Client: How does an antibody grip a surface that mixes acids, arginines and exposed hydrophobic side chains? That is the problem posed by this site on an anti-sigma factor antagonist from Actinoplanes.

The target: MIELSAGPAGVTRVSVTGEIDMDSSDELAAALRDAAERAGTRTVVVDFAGVTFCDSSGIRVLDEAYALTARRRIALQLVRVQPQVRRVLEIVGMTALLTHA

The starting Fv: VH: DVQLQESGPSLVKPSQTLSLTCSVTGDSITLLDWSWIRKFPGNRLEYMGYVNNNGKTYYNPSLKSRISITRDTSKNQYYLDLNSVTTEDTATYYCANKILLYWGQGTLVTVSA VL: DIVLTQSPATLSVTPGNSVSLSCRASQSIKHGLHWYQQKSHESPRLLIKFVDNLLSGIPSRFSGSGSGTDFTLSINSVETEDFGMYFCQQNKSFVLTFGGGTKLEIK

The two are predicted to dock like this:
């Protein structure tokens, strides 16, 4: 389940729950694109507290979103990442998303 | 560091099953998704499929009736089985993680009578 | 399936000169295009992800550009270590597909 909400000035929050795999990752991709395209957004904060599992399909979506938000000068950050998901991100070299979390 | 190494026969007869092993060191295979890729004579690369870190499998439709990817978490290995091979399955086979960052060295498998 | 067409098939260059390699997709893949180098007797090596994002440790003489269907890998001042095969690859949709490759060889 994925929900967008407005945060403090310039922040759009994306709340994610459940497992992220090839069957569900397109929904995450759409939500991150919508968040980055919302007028006035300068930072997208993705709350991963409800994410119990993320495979390479989810990794692809996050990596793509990071590249695209960087081109638009929008910051992308993950917060509240569970230990098992954090370990996966570290192994694949995506620690930039975890900075400031 | 994650490292991958393919092993298995270098020669397989037509109609048999091609079976390969990928041995993974440096971390548990339950953390990443693992794939098989092959490179044909003439340098064409084909993505064969993968198993995700929850054990769910996704196969190239062109191979779906013939391919099986499995893993043994106690041995930190995952496997390719390709059924009913023909000479057109002759290729260098690579194991790699699904995002194609870590690759094995590749193993040439020749299918010949 | 998304077909990737690379051109030229072979590119001969004198070290020190610059080159551009083309990859064209059969349908839009937006920014979902990656570049690999494969030297003789080696596994493919990821150079660039998402069109223009160089991996750590890749020399800055490599760069990428494009979007949608037309993509370019550029190598400024080719060095002797750069000769080999170059493949583009898309991950916009499963199944992942590769281009046919461009061989970069010494002139």
């Amino acid at each position: 389940m994925i929900e967008l909400s407005a945060g403090p000035a310039g922040v759009t929050r994306v709340s994610v729950t459940g497992e992220i795999d090839m069957d569900s990752s397109d929904e995450l991709a759409a939500a991150l694109r919508d968040a980055a395209e919302r007028a006035g957004t300068r930072t997208v904060v993705v709350d991963f507290a409800g994410v119990t599992f993320c495979d390479s399909s989810g990794i692809r979506v996050l990596d793509e979103a990071y590249a695209l938000t960087a081109r638009r000068r929008i910051a992308l950050q993950l917060v509240r990442v569970q230990p098992q998901v954090r370990r996966v991100l570290e192994i694949v070299g995506m620690t930039a998303l975890l900075t400031h979390a | 560091d994650v490292q991958l190494q393919e092993s298995g026969p270098s020669l397989v007869k037509p109609s048999q099953t091609l079976s390969l092993t990928c041995s993974v060191t440096g971390d548990s295979i339950t953390l990443l998704d693992w794939s098989w890729i092959r490179k044909f004579p003439g340098n064409r690369l084909e993505y064969m499929g993968y198993v995700n870190n929850n054990g769910k499998t996704y196969y190239n439709p062109s191979l779906k009736s013939r391919i099986s990817i499995t893993r043994d978490t106690s041995k930190n290995q995952y496997y390719l089985d390709l059924n009913s091979v023909t000479t057109e399955d002759t290729a260098t086979y690579y194991c790699a993680n699904k995002i194609l960052l870590y690759w094995g060295q590749g193993t040439l498998v020749t299918v010949s009578a | 399936d998304i077909v990737l067409t690379q051109s030229p098939a072979t590119l001969s260059v004198t070290p020190g000169n610059s080159v551009s390699l083309s990859c064209r997709a059969s349908q839009s893949i937006k920014h979902g295009l990656h570049w690999y180098q494969q030297k003789s007797h080696e596994s493919p090596r990821l150079l660039i992800k998402f069109v223009d994002n160089l991996l750590s440790g890749i020399p800055s003489r490599f760069s990428g550009s494009g979007s949608g269907t037309d993509f370019t890998l550029s190598i400024n001042s080719v060095e002797t270590e750069d000769f080999g095969m170059y493949f583009c690859q898309q991950n916009k949709s499963f199944v992942l597909t590769f281009g046919g490759g461009t061989k970069l060889e010494i002139k």

Consultant: Every structure and binding effect here is predicted by computation, not measured in a laboratory. H: and L: mark the antibody's heavy and light chains, each numbered sequentially, and residues without a prefix are the target's.

Client: Take H:N54K with L:N91D. H:Asn54 rests against Phe53, and L:Asn91 against Arg60.

Consultant: Predicted affinity increases, and this mutant becomes the running best. Both contacts survive, while H:Lys54 adds a salt bridge to Glu19 and L:Asp91 one to Arg60. Charge pairing probably helps, though neither swap is tested alone.

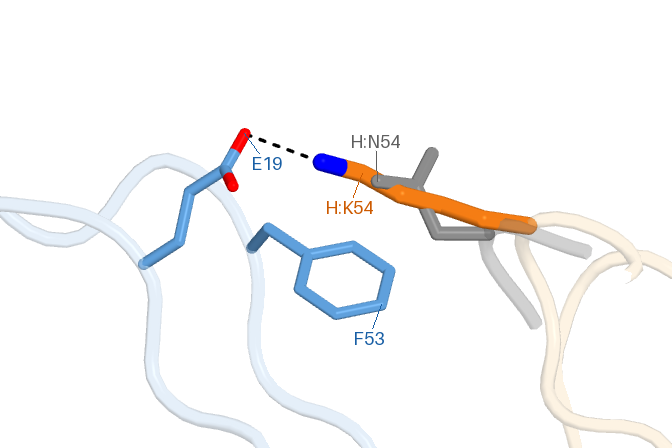
H:N54K beside Glu19 and Phe53, with the old side chain gray, the new one orange and target residues blue. These views use one predicted model apiece and draw its polar contacts as dashes; only those that persist from model to model count as bonds in the text.

Client: Building on that, what about H:Y58M and L:G32Q? H:Tyr58 lies against Met22, and L:Gly32 grazes Arg60.

Consultant: This mutant is far less likely to bind, by the model, and has no reliable pose. Losing the aromatic ring or crowding the space beside the glycine could be responsible.

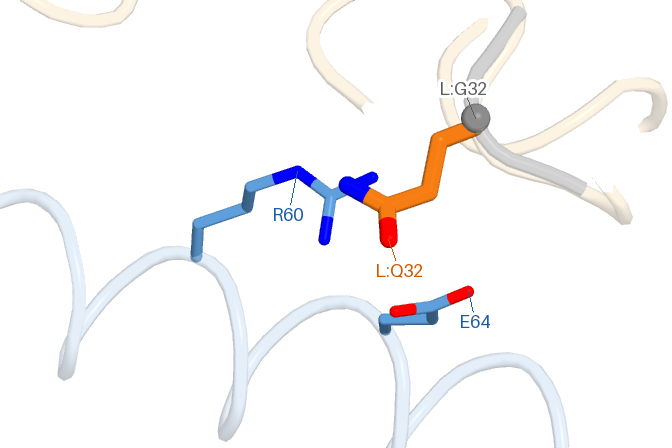
L:G32Q near Arg60 and Glu64, overlaid on the earlier design's pose.

Client: And H:K54E with L:F50W? H:Lys54 meets Glu19 and Phe53, while L:Phe50 touches Arg60, Asp63, Glu64 and Arg71.

Consultant: Predicted affinity is far lower, with no trustworthy placement. Glutamate would probably repel Glu19, and tryptophan may be too bulky against the helix.

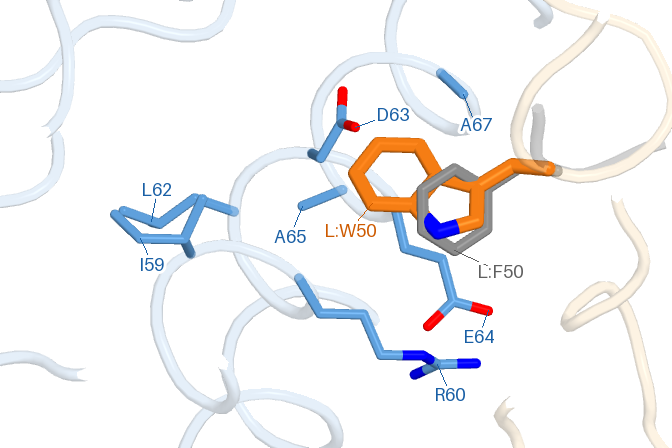
L:F50W overlaid on the earlier pose, near Arg60, Asp63, Glu64 and Ala67.

Client: What of H:D27N and H:L101F? H:Asp27 pairs with Arg87 and touches Ile91, and H:Leu101 contacts Val92.

Consultant: Predicted affinity is about the same, so the running best stands. H:Asn27 keeps only Ile91, and H:Phe101 hardly reaches Val92. The Arg87 salt bridge appears dispensable.

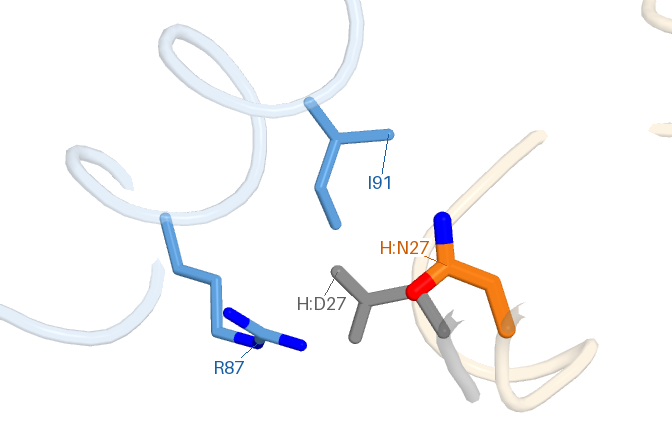
H:D27N beside Arg87 and Ile91.

Client: Consider H:N52D and H:Y58Q. H:Asn52 just brushes Asp55, and H:Tyr58 covers Met22.

Consultant: Predicted affinity decreases sharply, and no dependable pose emerges. A new acid beside Asp55 may be repelled, and glutamine is probably a poorer partner for methionine than a ring is.

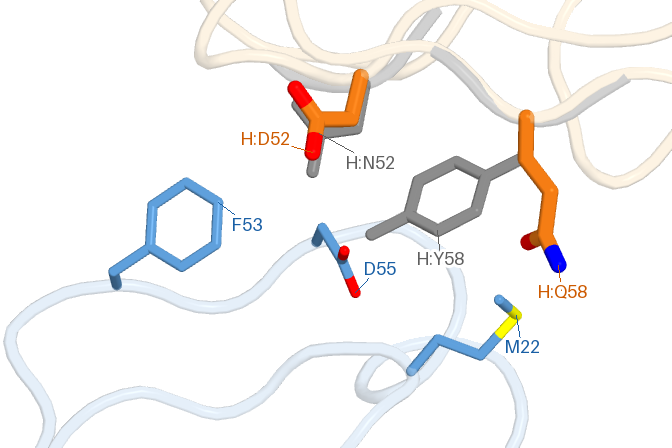
H:Y58Q and H:N52D overlaid on the earlier pose, with Met22, Phe53 and Asp55.

Client: Suppose H:Y58Q, at that Met22 contact, comes with L:K49Y and L:D52E. L:Lys49 forms a salt bridge with Asp63, and L:Asp52 with Arg71.

Consultant: By the model, the mutant is much less likely to bind, and its placement is uncertain. Tyrosine cannot replace the lysine's charge, though the repeated H:Y58Q is also a suspect.

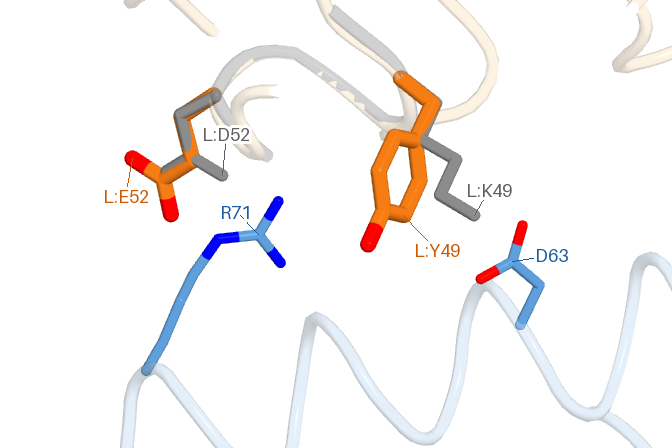
L:K49Y and L:D52E overlaid on the earlier pose, with Asp63 and Arg71.

Client: How about H:N53V and L:D91S? H:Asn53 touches Phe53, and L:Asp91 pairs with Arg60.

Consultant: Predicted affinity is lower. There is no firm pose to read, but serine cannot form the salt bridge, which plausibly contributes.

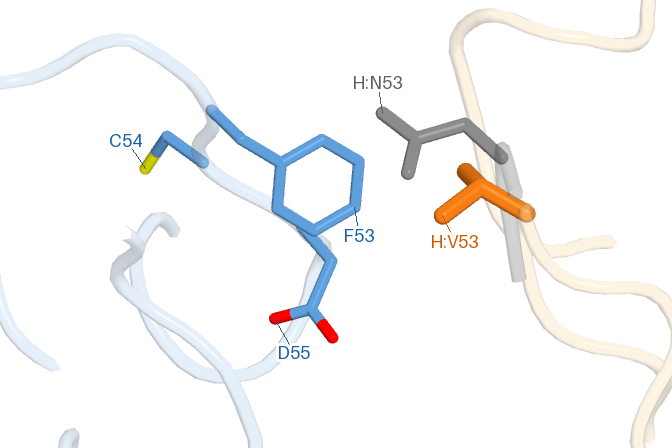
H:N53V beside Phe53, Cys54 and Asp55.

Client: And L:D91S with H:K54R, changing the partners of Arg60 and of Glu19 and Phe53?

Consultant: Predicted affinity decreases. H:Arg54 bridges both Glu19 and Asp21, but L:Ser91 scarcely meets Arg60. That loss seems to outweigh the extra salt bridge.

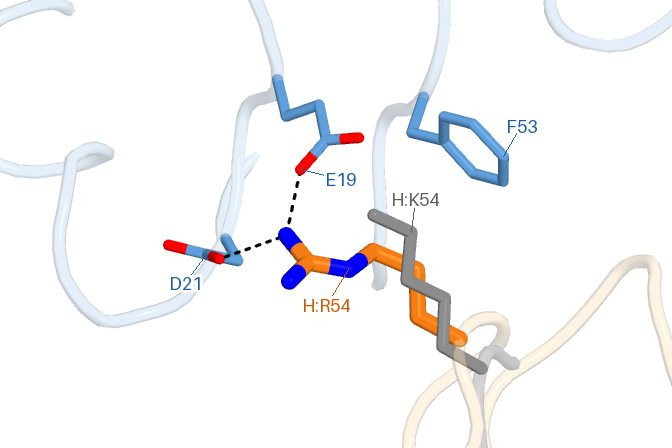
H:K54R with Glu19, Asp21 and Phe53.

Client: What happens with H:L31I and H:I99N? H:Leu31 sits on Val88 and Ile91, and H:Ile99 on Val92.

Consultant: This mutant is more likely to bind, by the model, and becomes the running best. H:Ile31 adds Arg87, while H:Asn99 only skims Ser56 and Arg60. Elsewhere, H:Asn52 regains a hydrogen bond to Asp55 and L:Phe94 a contact with Met22, so the interface may settle better overall.

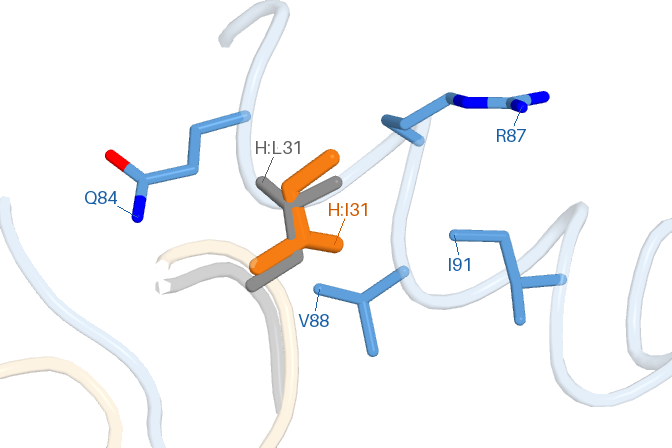
H:L31I among Gln84, Arg87, Val88 and Ile91.

Client: From there, take H:K98N and L:H31F. H:Lys98 leans on Ser56, and L:His31 on Leu68.

Consultant: Predicted affinity is much higher, and both swaps carry forward. H:Asn98 hydrogen-bonds to Ser56, and L:Phe31 spans Leu68 and Arg71. A short amide probably suits the serine, and a nonpolar ring the leucine and the arginine's stalk, but their shares cannot be separated.

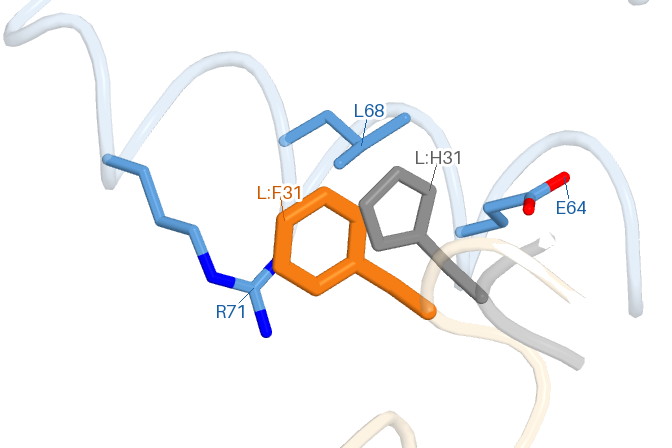
L:H31F with Glu64, Leu68 and Arg71.

Client: What about H:N53F and L:D91Y? H:Asn53 touches Phe53 and Asp55 and hydrogen-bonds to the Cys54 backbone, while L:Asp91 pairs with Arg60.

Consultant: Predicted affinity decreases steeply. Both rings make contact, but that hydrogen bond and the salt bridge vanish. Bulk apparently cannot replace these polar links.

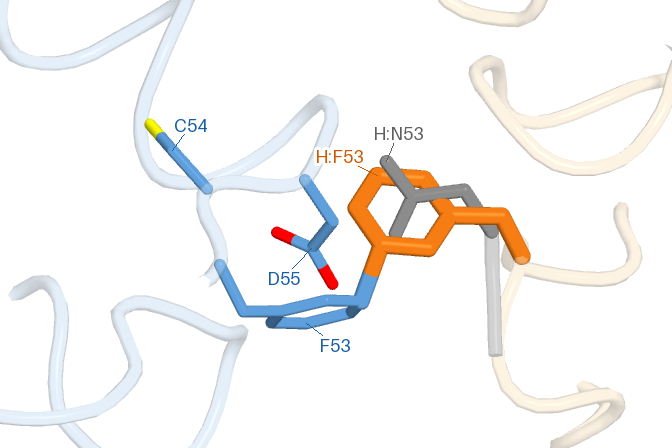
H:N53F beside Phe53, Cys54 and Asp55.

Client: And H:I31V with L:F31M? H:Ile31 contacts Arg87, Val88 and Ile91, and L:Phe31 contacts Leu68 and Arg71.

Consultant: Predicted affinity is essentially unchanged, and neither swap is kept. Valine gives up Arg87 and methionine gives up Leu68, while H:Asn99 gains a hydrogen bond to the Ser56 backbone, which may compensate.

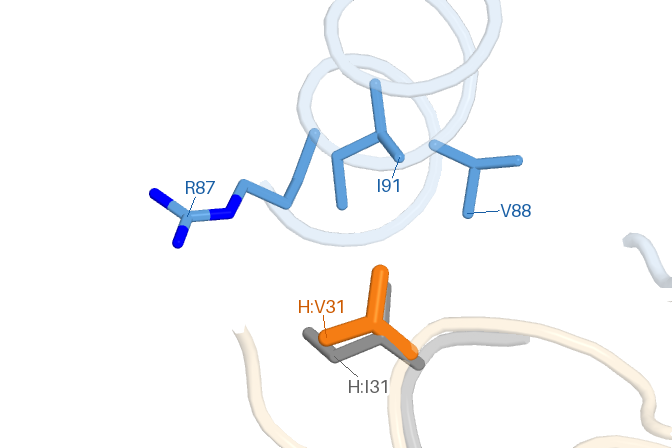
H:I31V with Arg87, Val88 and Ile91.

Client: Consider H:Y50M and H:Y102L. H:Tyr50 lightly touches Met22, Asp55, Ser56 and Ser57, and H:Tyr102 hydrogen-bonds to the Ile91 backbone.

Consultant: The mutant is less likely to bind, by the model. H:Met50 makes only glancing contact, and H:Leu102 makes nothing lasting. Leucine lacks tyrosine's hydroxyl, so the missing hydrogen bond is a plausible cause.

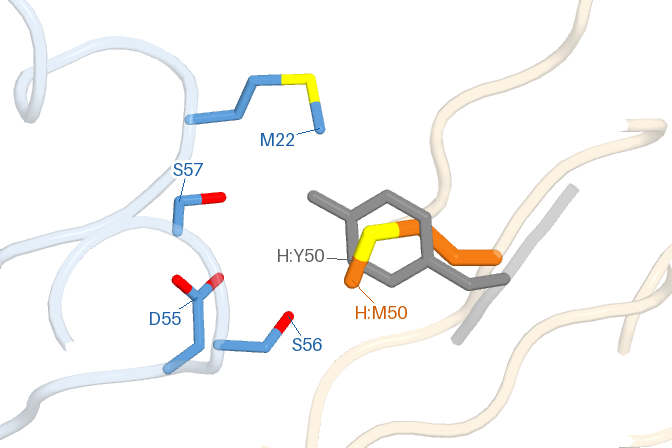
H:Y50M near Met22, Asp55, Ser56 and Ser57.

Client: How do H:I31N and H:N99M fare? H:Ile31 lies on Arg87, Val88 and Ile91, while H:Asn99 grazes Ser56, Ile59, Arg60 and Val92.

Consultant: Predicted affinity holds roughly level, and the running best stays. H:Asn31 retains only Ile91, while H:Met99 settles against Ile59 and Val92. Packing lost in one place may be recovered in the other.

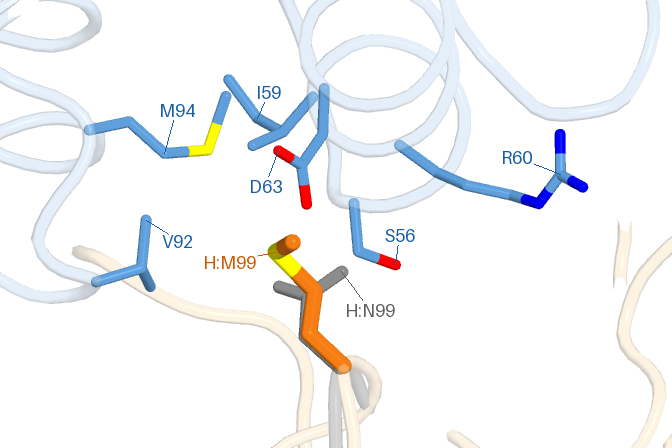
H:N99M with surrounding residues including Ser56, Ile59, Arg60 and Val92.

Client: What of H:T30F, H:N53S and H:Y58R? H:Thr30 brushes Gln84, H:Asn53 engages Phe53, Cys54 and Asp55, and H:Tyr58 covers Met22.

Consultant: Predicted affinity is lower. H:Phe30 finds no stable partner, H:Ser53 hardly reaches Phe53, and H:Arg58 still meets Met22. Serine may be too short to hold this loop, though lost packing by H:Leu101 and L:Phe94 could matter too.

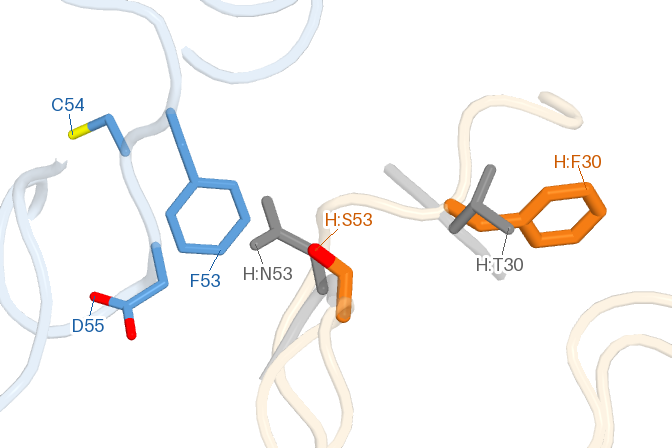
H:N53S and H:T30F, shown with Phe53, Cys54 and Asp55.

Client: Then L:K49E, L:D91Q and L:F94Y? L:Lys49 pairs with Asp63, L:Asp91 pairs with Arg60, and L:Phe94 touches Met22.

Consultant: By the model, this mutant is far less likely to bind. L:Glu49 puts negative charge beside Asp63, L:Gln91 trades its salt bridge for a hydrogen bond, and L:Tyr94 keeps Met22. The disrupted charge pairs are the likeliest explanation.

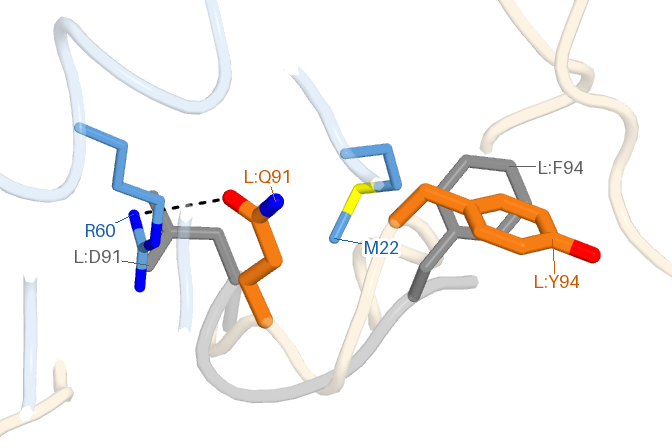
L:D91Q and L:F94Y with Met22 and Arg60.

Client: And H:D27F with H:K54W? H:Asp27 meets Arg87 and Ile91, and H:Lys54 meets Glu19 and Phe53.

Consultant: Predicted affinity is much lower. Both salt bridges disappear, H:Phe27 keeps Ile91, and H:Trp54 lies across Asp21, Phe53 and Asp55 as H:Asn53 loses its packing. Since removing the charge of H:Asp27 is tolerated in an earlier mutant, the tryptophan is the stronger suspect.

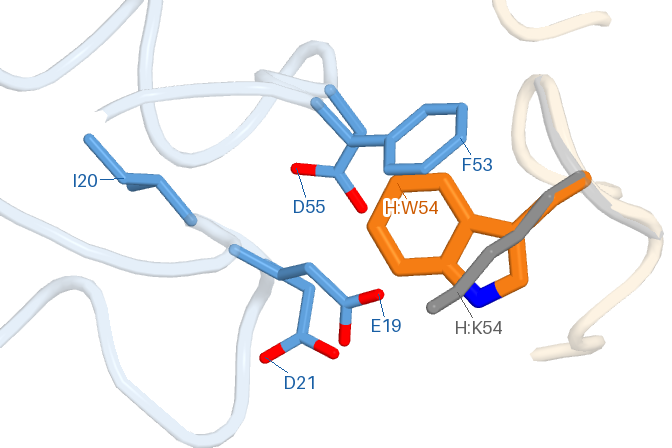
H:K54W among Glu19, Asp21, Phe53 and Asp55.

Client: What about H:S28A, L:G32N and L:L96P? L:Gly32 grazes Arg60, and the other two have no consistent target contact.

Consultant: Predicted affinity increases, and all three swaps are kept. L:Asn32 hydrogen-bonds to Glu64, and neighbouring L:Phe31 gains Glu64 and Ala67. Asparagine may fit where the longer glutamine might not. H:Ala28 and H:Pro96 stay off the target, so contacts cannot explain any part they play.

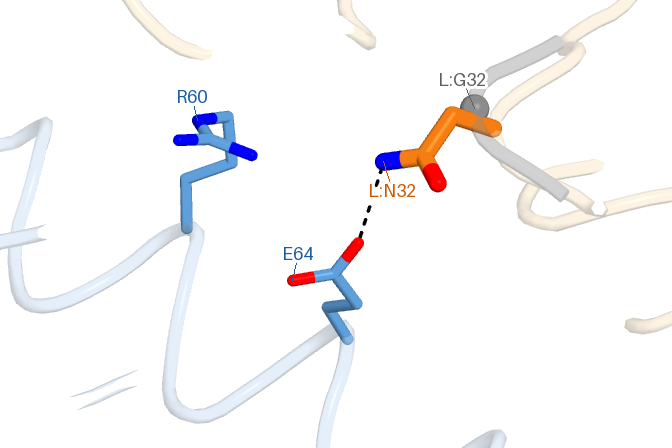
L:G32N beside Arg60 and Glu64.

Client: Which design comes out best overall?

Consultant: That last mutant, whose predicted affinity is far higher than the start's and whose interface is modelled with confidence. It carries H:S28A, H:L31I, H:N54K, H:K98N, H:I99N, L:H31F, L:G32N, L:N91D and L:L96P.

Its sequence: VH: DVQLQESGPSLVKPSQTLSLTCSVTGDAITILDWSWIRKFPGNRLEYMGYVNNKGKTYYNPSLKSRISITRDTSKNQYYLDLNSVTTEDTATYYCANNNLLYWGQGTLVTVSA VL: DIVLTQSPATLSVTPGNSVSLSCRASQSIKFNLHWYQQKSHESPRLLIKFVDNLLSGIPSRFSGSGSGTDFTLSINSVETEDFGMYFCQQDKSFVPTFGGGTKLEIK

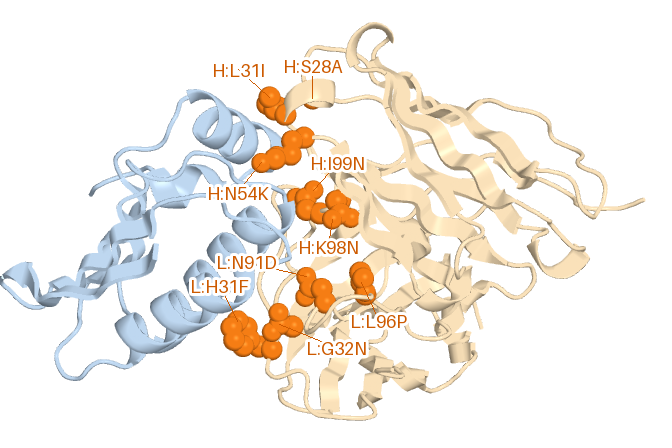
The whole final complex, with the target pale blue, the binder pale orange and side chains that differ from the start as orange spheres.

Client: So what does this target want from a binder?

Consultant: The predictions favor matched charges: H:Lys54 by Glu19, L:Lys49 by Asp63, L:Asp52 by Arg71 and L:Asp91 by Arg60. That last pair shows only packing in the final model, but every mutant replacing the aspartate fares worse. They also favor asparagines as compact hydrogen-bonders, with H:Asn52 at Asp55, H:Asn53 at the Cys54 backbone, H:Asn98 at Ser56 and L:Asn32 at Glu64.

Rings suit the nonpolar patches, with H:Tyr58 on Met22, H:Tyr102 on Ile91 and L:Phe31 on Ala67 and Leu68, while H:Ile31 and H:Asn99 appear more open to change. Because the swaps come in groups, each preference is an inference. On that footing, the predictions favor avoiding new acids beside Glu19, Asp55 or Asp63, and keeping bulky rings from replacing the polar residues that face Phe53 and Arg60.